Mutating a minibinder against Devosia RlpA

The target is RlpA from Devosia, an endolytic transglycosylase that cuts cell wall peptidoglycan. Its site combines strands and loops, with aromatic rings, charged side chains and exposed backbone. A 92-residue minibinder faces it mainly through its second and fourth helices.

Target sequence, possibly a single domain: MTKKAVLAAASVAALLLSSSAAYAQCGGASWYGPGFNGKVAASGEVFNQDAMTAAHRTLPFGTKVEVTDQNTGKTVEVTINDRGPFHGKRIIDLSKGAAAALGFQNRGVTSVCIAEK

Starting binder sequence: DEVEAEIEKILRRLIKASDDPDVSNKKMKKEMYSAINQIFIIMAENDASAKTAMFVFSIFKSLLKKRNLENSSIMQALQNLERKYKEDLKNQ

The two are predicted to dock like this:
Amino acid sequence: MTKKAVLAAASVAALLLSSSAAYAQCGGASWYGPGFNGKVAASGEVFNQDAMTAAHRTLPFGTKVEVTDQNTGKTVEVTINDRGPFHGKRIIDLSKGAAAALGFQNRGVTSVCIAEK
Amino acid sequence: DEVEAEIEKILRRLIKASDDPDVSNKKMKKEMYSAINQIFIIMAENDASAKTAMFVFSIFKSLLKKRNLENSSIMQALQNLERKYKEDLKNQ
């Protein structure tokens, strides 16, 4: 193998290893729904509080994320279709349905890690 | 400063499109959704002030009113985003 071919193979292997790493963001989560249900979200989609969706500050609309409750280990999948939370240390606001499925709806807040699928 | 310049560049492009009679309202709505998303990502990544955010909301509303789009789904999206933003401020 030429020196250039060896370097190219090593570079591809390094990129493949990097791309296989799980990316996680951890922080606070809340949920929303009352007052927004049936209204247009930042994506231009109609917000359905019972669908498995979430608001995130920067992830592209349509991104699917796995949300893991740090206290219970429970996991749900949501699709990003809105923007926020805008202030404080929360990283994601779940739909009512997603919060119910994750089991923290009555508490109002929880700690999560999210990972893009 | 660099952040404000990037936001200003996007707003100036949008204002120019809004003033152009050859730009259809269909194209204008698409440009508005794109600009909203771009500017709010920039503001979120750089912890932009509430003053900057309120100015941005006011500019978008003005442009929609100028194009007779105050009753459109994009105006609804903008108003709901602003309400969500303000509710987050209240709960700090």

All structures and changes in binding described here come from computation, not experiment. Each variant is compared with the template, the best design up to that point, and mutations always refer to the binder.

Q92→N leaves predicted affinity about the same. This residue ends the binder chain, and both amides rest against target H87, so the shorter one seems adequate. Elsewhere, binder D47 loses its salt bridge to target R57, at no evident cost. The template keeps Q92.

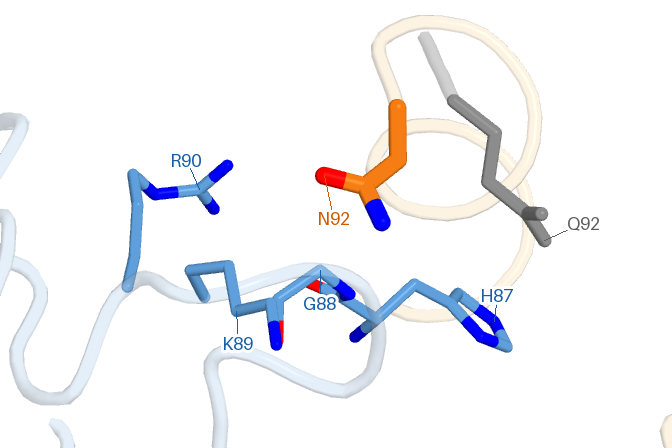
Q92→N near target H87 and R90, with the old side chain in gray, the new one in orange and target residues in blue. Here and below, any dashes link polar atoms that lie close in one sampled model; the discussion ignores those that don't recur across predictions.

I41→M, in helix 2, is predicted to bind worse. Isoleucine lies against target T58, whereas the methionine variant cannot be placed reliably on the target. A longer side chain may fit poorly here, though there are no dependable contacts to confirm this.

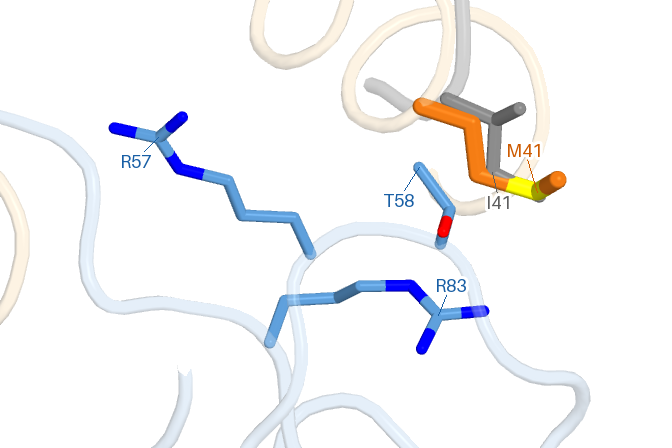
I41→M with target R57, T58 and R83.

With K84→L, in helix 4, computed binding goes down sharply. Lysine runs along target Y32, F36 and F86 and forms a salt bridge with target D93. Leucine offers hydrocarbon for the rings but no charge for the aspartate, a plausible reason why the modelled complex becomes uncertain.

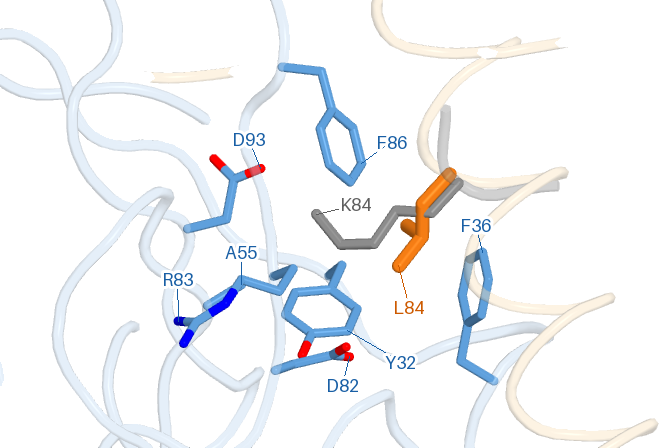
K84→L among target Y32, F36, F86 and D93.

L89→N is expected to reduce affinity. Both residues touch target H87 from helix 4, but asparagine gives the ring less nonpolar surface and is less favorable in a helix. Target R57 also loses its salt bridge with binder D47 and its hydrogen bond to the backbone of binder A44, so the cause may not be purely local.

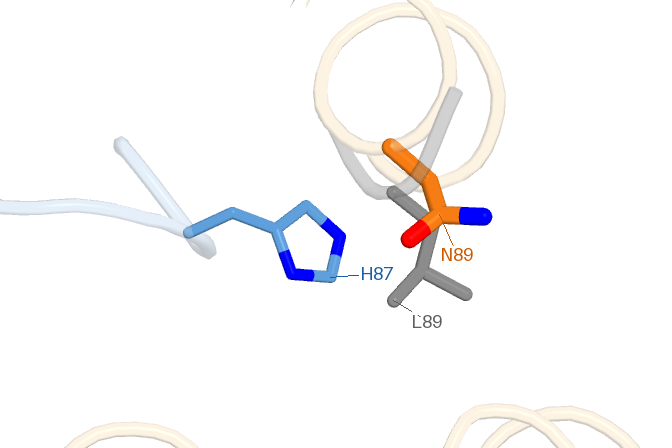
L89→N beside target H87.

Predicted affinity is lower for D88→N, also in helix 4. Asparagine preserves the hydrogen bond to the backbone of target F86 and the contacts with target F86 and H87, but gives up the salt bridge to target R90. That attraction apparently outweighs any repulsion between the original aspartate and nearby target D93.

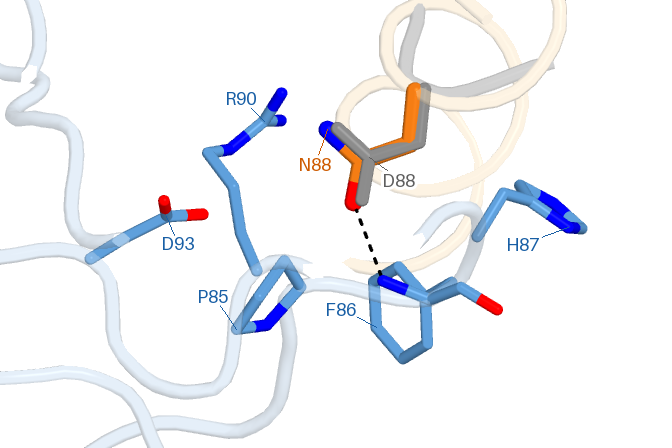
D88→N with target F86, H87, R90 and D93.

R83→K makes little difference to computed binding. Like arginine, lysine reaches from helix 4 across target F36 and donates a hydrogen bond to the backbone of target G35. Its charge sits close to target K39, perhaps offsetting new contacts from binder Y85 to target H87 and from binder D88 to target P85. The template retains arginine.

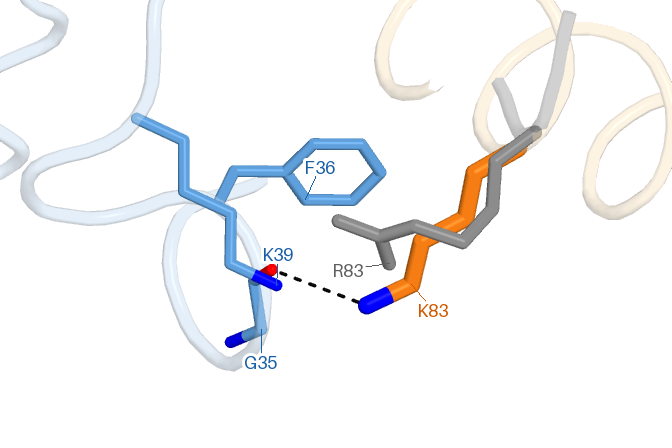
R83→K near target G35, F36 and K39.

D47→E, in a binder loop, is predicted to bind about as well as the template. Aspartate pairs with target R57, while the longer glutamate finds no lasting partner, and the backbone hydrogen bond from binder A44 to that arginine disappears too. These interactions seem to contribute little. The mutation is not kept.

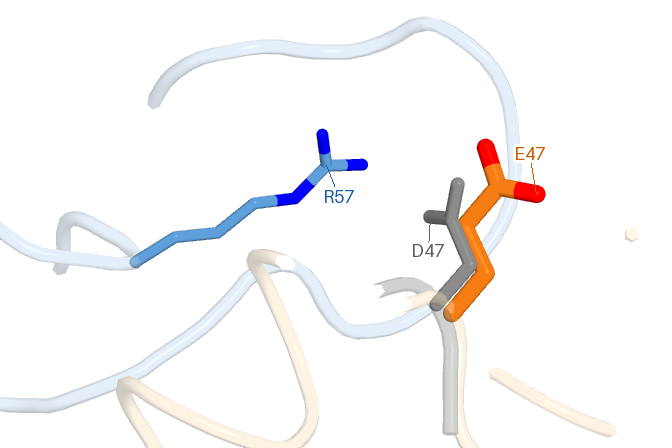
D47→E beside target R57.

I41→V is expected to enhance affinity. Valine still meets target T58 despite having one carbon fewer. Binder Q92 gains a hydrogen bond to the backbone of target H87, while the polar links from binder A44 and D47 to target R57 lapse. Together with the methionine result, this suggests that a compact side chain lets helix 2 settle more comfortably. The variant becomes the template.

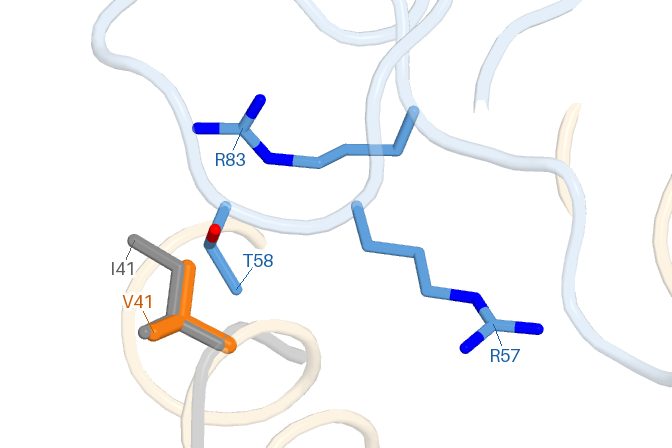
I41→V with target R57, T58 and R83.

For N80→E, in helix 4, predicted affinity is much lower. Asparagine touches target K39 and hydrogen bonds to the backbone of target V40. Glutamate stays beside the lysine without forming a salt bridge and loses the hydrogen bond, probably because it is longer and has no amide donor. Contact between binder Y33 and target S43 also goes, as does the new hydrogen bond from binder Q92.

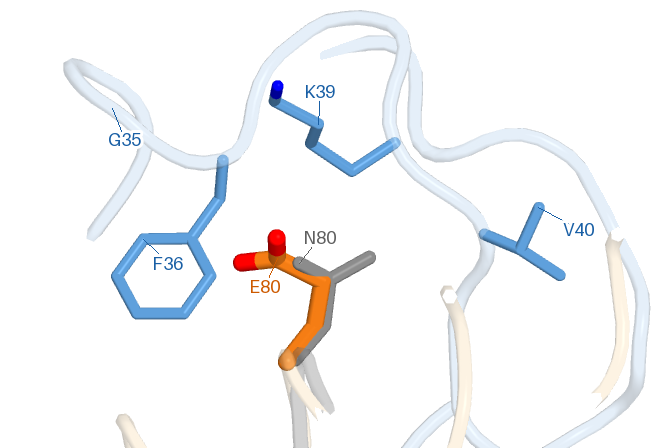
N80→E near target F36, K39 and V40.

R83→M is predicted to bind worse. Methionine still covers target F36 but cannot hydrogen bond to the backbone of target G35, and binder Q92 loses its hydrogen bond as well. Since lysine is tolerated here, the position appears to need a donor at the end of a long side chain.

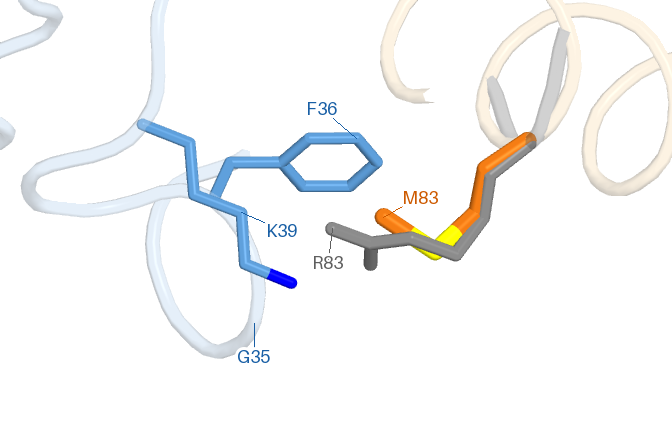
R83→M near target G35, F36 and K39.

Computed binding goes down with Q76→K. In the current template, this helix 4 glutamine touches target K39 and V40 and hydrogen bonds to the V40 backbone. Lysine keeps only the contact with the valine, perhaps because target K39 repels it. The polar links to target R57 return, but binder Y33 parts from target S43 and binder N37 from target F61.

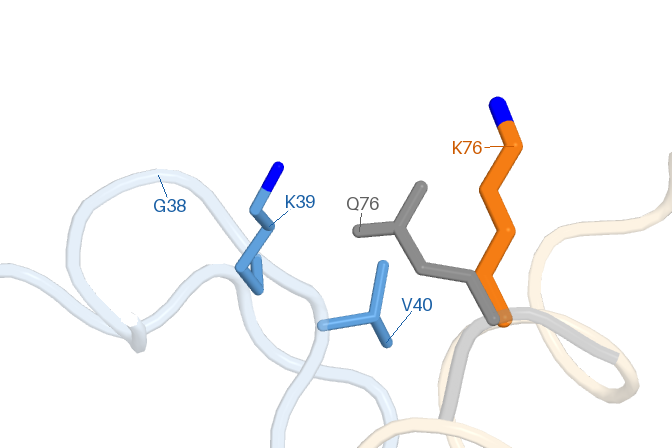
Q76→K beside target K39 and V40.

K84→Q is expected to reduce affinity greatly. Glutamine is polar but neutral, so it cannot replace the salt bridge to target D93, and no reliable binding arrangement emerges. With leucine giving a similar result, positive charge looks important among these aromatic rings.

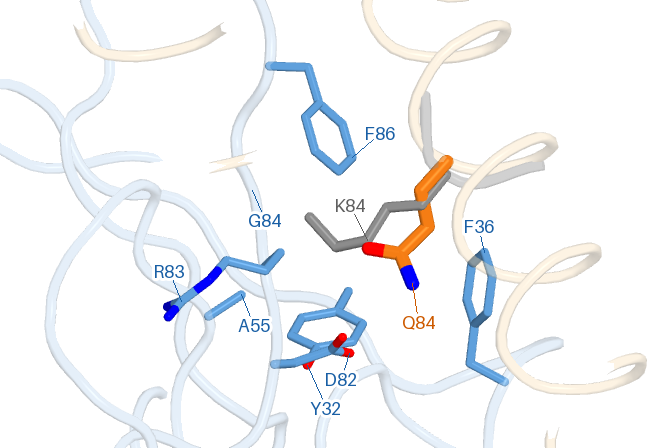
K84→Q among target Y32, F36, D82 and F86.

Q76→I is predicted to bind much worse. Isoleucine touches target V40 but loses the backbone hydrogen bond and the contact with target K39, while binder Q92 also loses its hydrogen bond. Both replacements at position 76 give up the same local interactions, suggesting that the amide matters more than nonpolar contact with the valine.

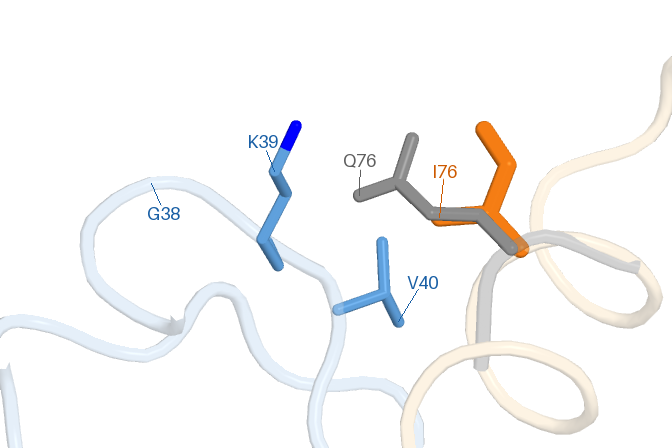
Q76→I beside target K39 and V40.

The next variant combines N37→D with K84→R, and its predicted affinity is much higher. In helix 2, aspartate stays against target F61 and turns a hydrogen bond with target R83 into a salt bridge. At position 84, arginine retains the aromatic contacts and the salt bridge to target D93, while its broad guanidinium group also engages target D82 and the backbone of target R83. The polar links to target R57 reappear, whereas binder E87 leaves target F36 and binder Q92 loses its hydrogen bond. Better charge pairing is a likely explanation, but neither mutation is tested alone. Both enter the template.

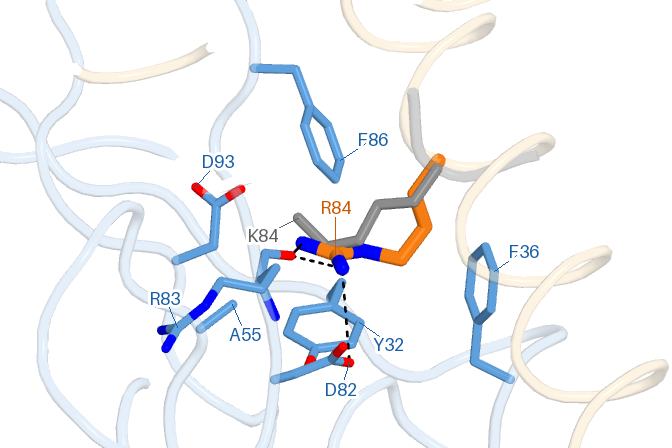
K84→R with target Y32, F36, D82, R83, F86 and D93.

When F40→D is paired with A77→S, computed binding falls steeply. The helix 2 phenylalanine lies against target F86, whereas aspartate leaves that ring and only grazes target R83. In helix 4, serine keeps alanine's contact with target V40 and adds a hydrogen bond to the backbone of target A41. Binder Y33 also loses touch with target S43. Removing the aromatic contact is a plausible cause, although the two effects cannot be separated.

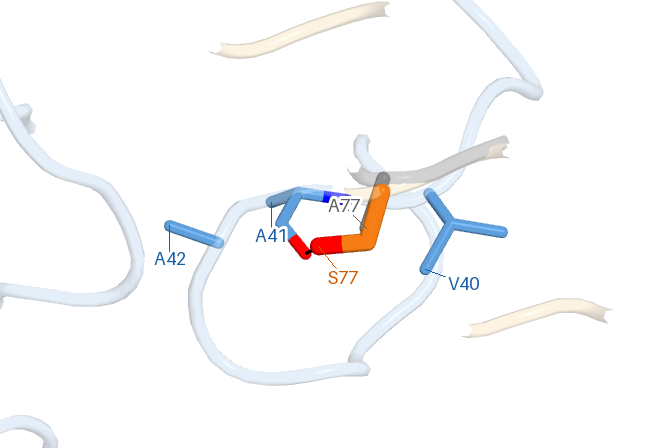
A77→S beside target V40, A41 and A42.

Together, L81→M and R84→L are expected to reduce affinity sharply. Methionine in helix 4 keeps leucine's contact with target A42 but trades target F86 for target R83. Leucine at 84 still touches target F36 and F86, yet loses target Y32, the salt bridges and the backbone hydrogen bond. Binder F40 also separates from target F86. The outcome agrees with the earlier neutral residues at 84, leaving the effect of methionine itself unknown.

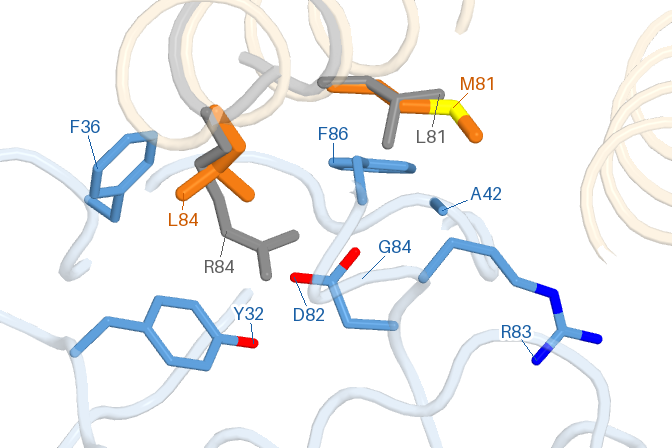
R84→L and L81→M with target Y32, F36, A42, D82, R83 and F86.

Y85→S, in helix 4, is predicted to bind far worse. Tyrosine spreads across target F86 and H87. Serine still touches the former and hydrogen bonds to the latter, but this evidently cannot replace a broad aromatic surface. Binder Y33 again loses contact with target S43.

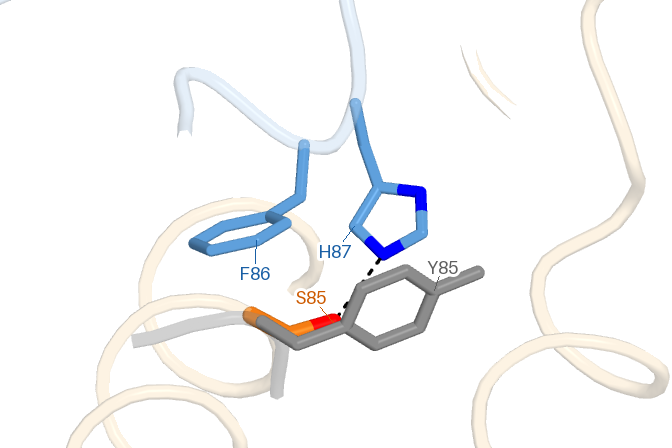
Y85→S beside target F86 and H87.

Predicted affinity is lower with L89→E. Glutamate remains against target H87, and the contacts alone do not explain the decline. As asparagine also fares worse here, the histidine ring may prefer a nonpolar neighbor.

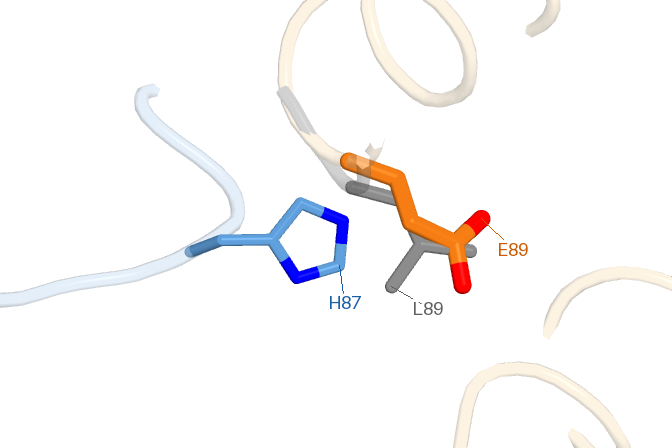
L89→E beside target H87.

With Y33→F, in helix 2, computed binding goes up. Phenylalanine keeps tyrosine's contacts with target S43 and G44 and adds one with target V40. Dropping the hydroxyl may let the ring sit more snugly against this patch. The polar links to target R57 lapse once more, and the variant becomes the template.

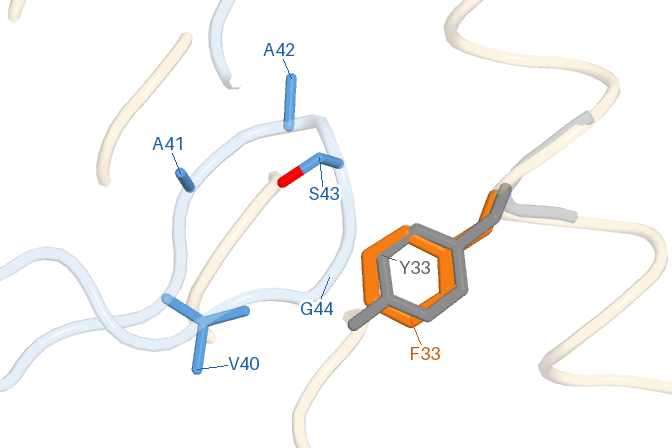
Y33→F along target V40, S43 and G44.

The best design overall carries Y33→F, N37→D, I41→V and K84→R. It is predicted to bind much better than the starting design, and its interface is modelled with confidence.

Final binder sequence: DEVEAEIEKILRRLIKASDDPDVSNKKMKKEMFSAIDQIFVIMAENDASAKTAMFVFSIFKSLLKKRNLENSSIMQALQNLERRYKEDLKNQ

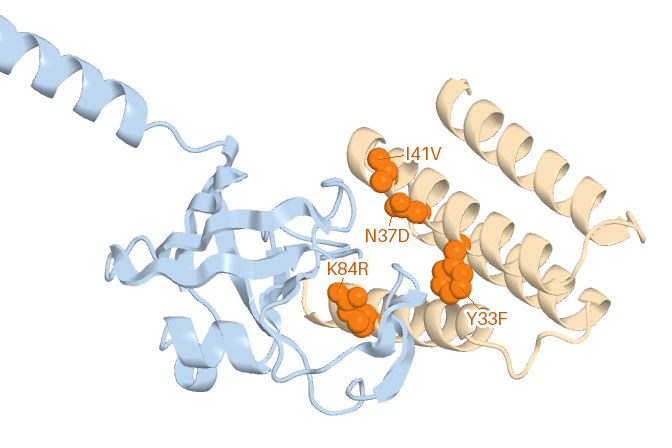
The final complex, with the target in pale blue, the binder in pale orange and side chains that differ from the start as orange spheres.

Against this target, the predictions favor a long, positively charged side chain at binder position 84, lying among target Y32, F36 and F86 and reaching an aspartate, which in the final model is target D82. Arginine there does best in combination with binder D37, which pairs with target R83. Binder D88 supplies a further negative charge for target R90. The target's exposed backbone favors amides at binder positions 76 and 80, beside target V40, and arginine or lysine at binder position 83, facing target G35.

Around these polar groups, the predictions favor nonpolar cover: binder Y85 over target F86 and H87, binder L89 against target H87, binder F33 near target V40 and G44, and a compact valine at binder position 41 against target T58. Binder F40 and L81 also flank target F86, though they are changed only in paired mutations. Binder positions 47 and 92 tolerate conservative changes, and polar links to target R57 appear dispensable. The changes to avoid are neutralizing position 84 or 88, removing hydrogen bonds to the target backbone, lengthening position 41, and putting small or polar residues in place of the side chains that cover target F86 and H87.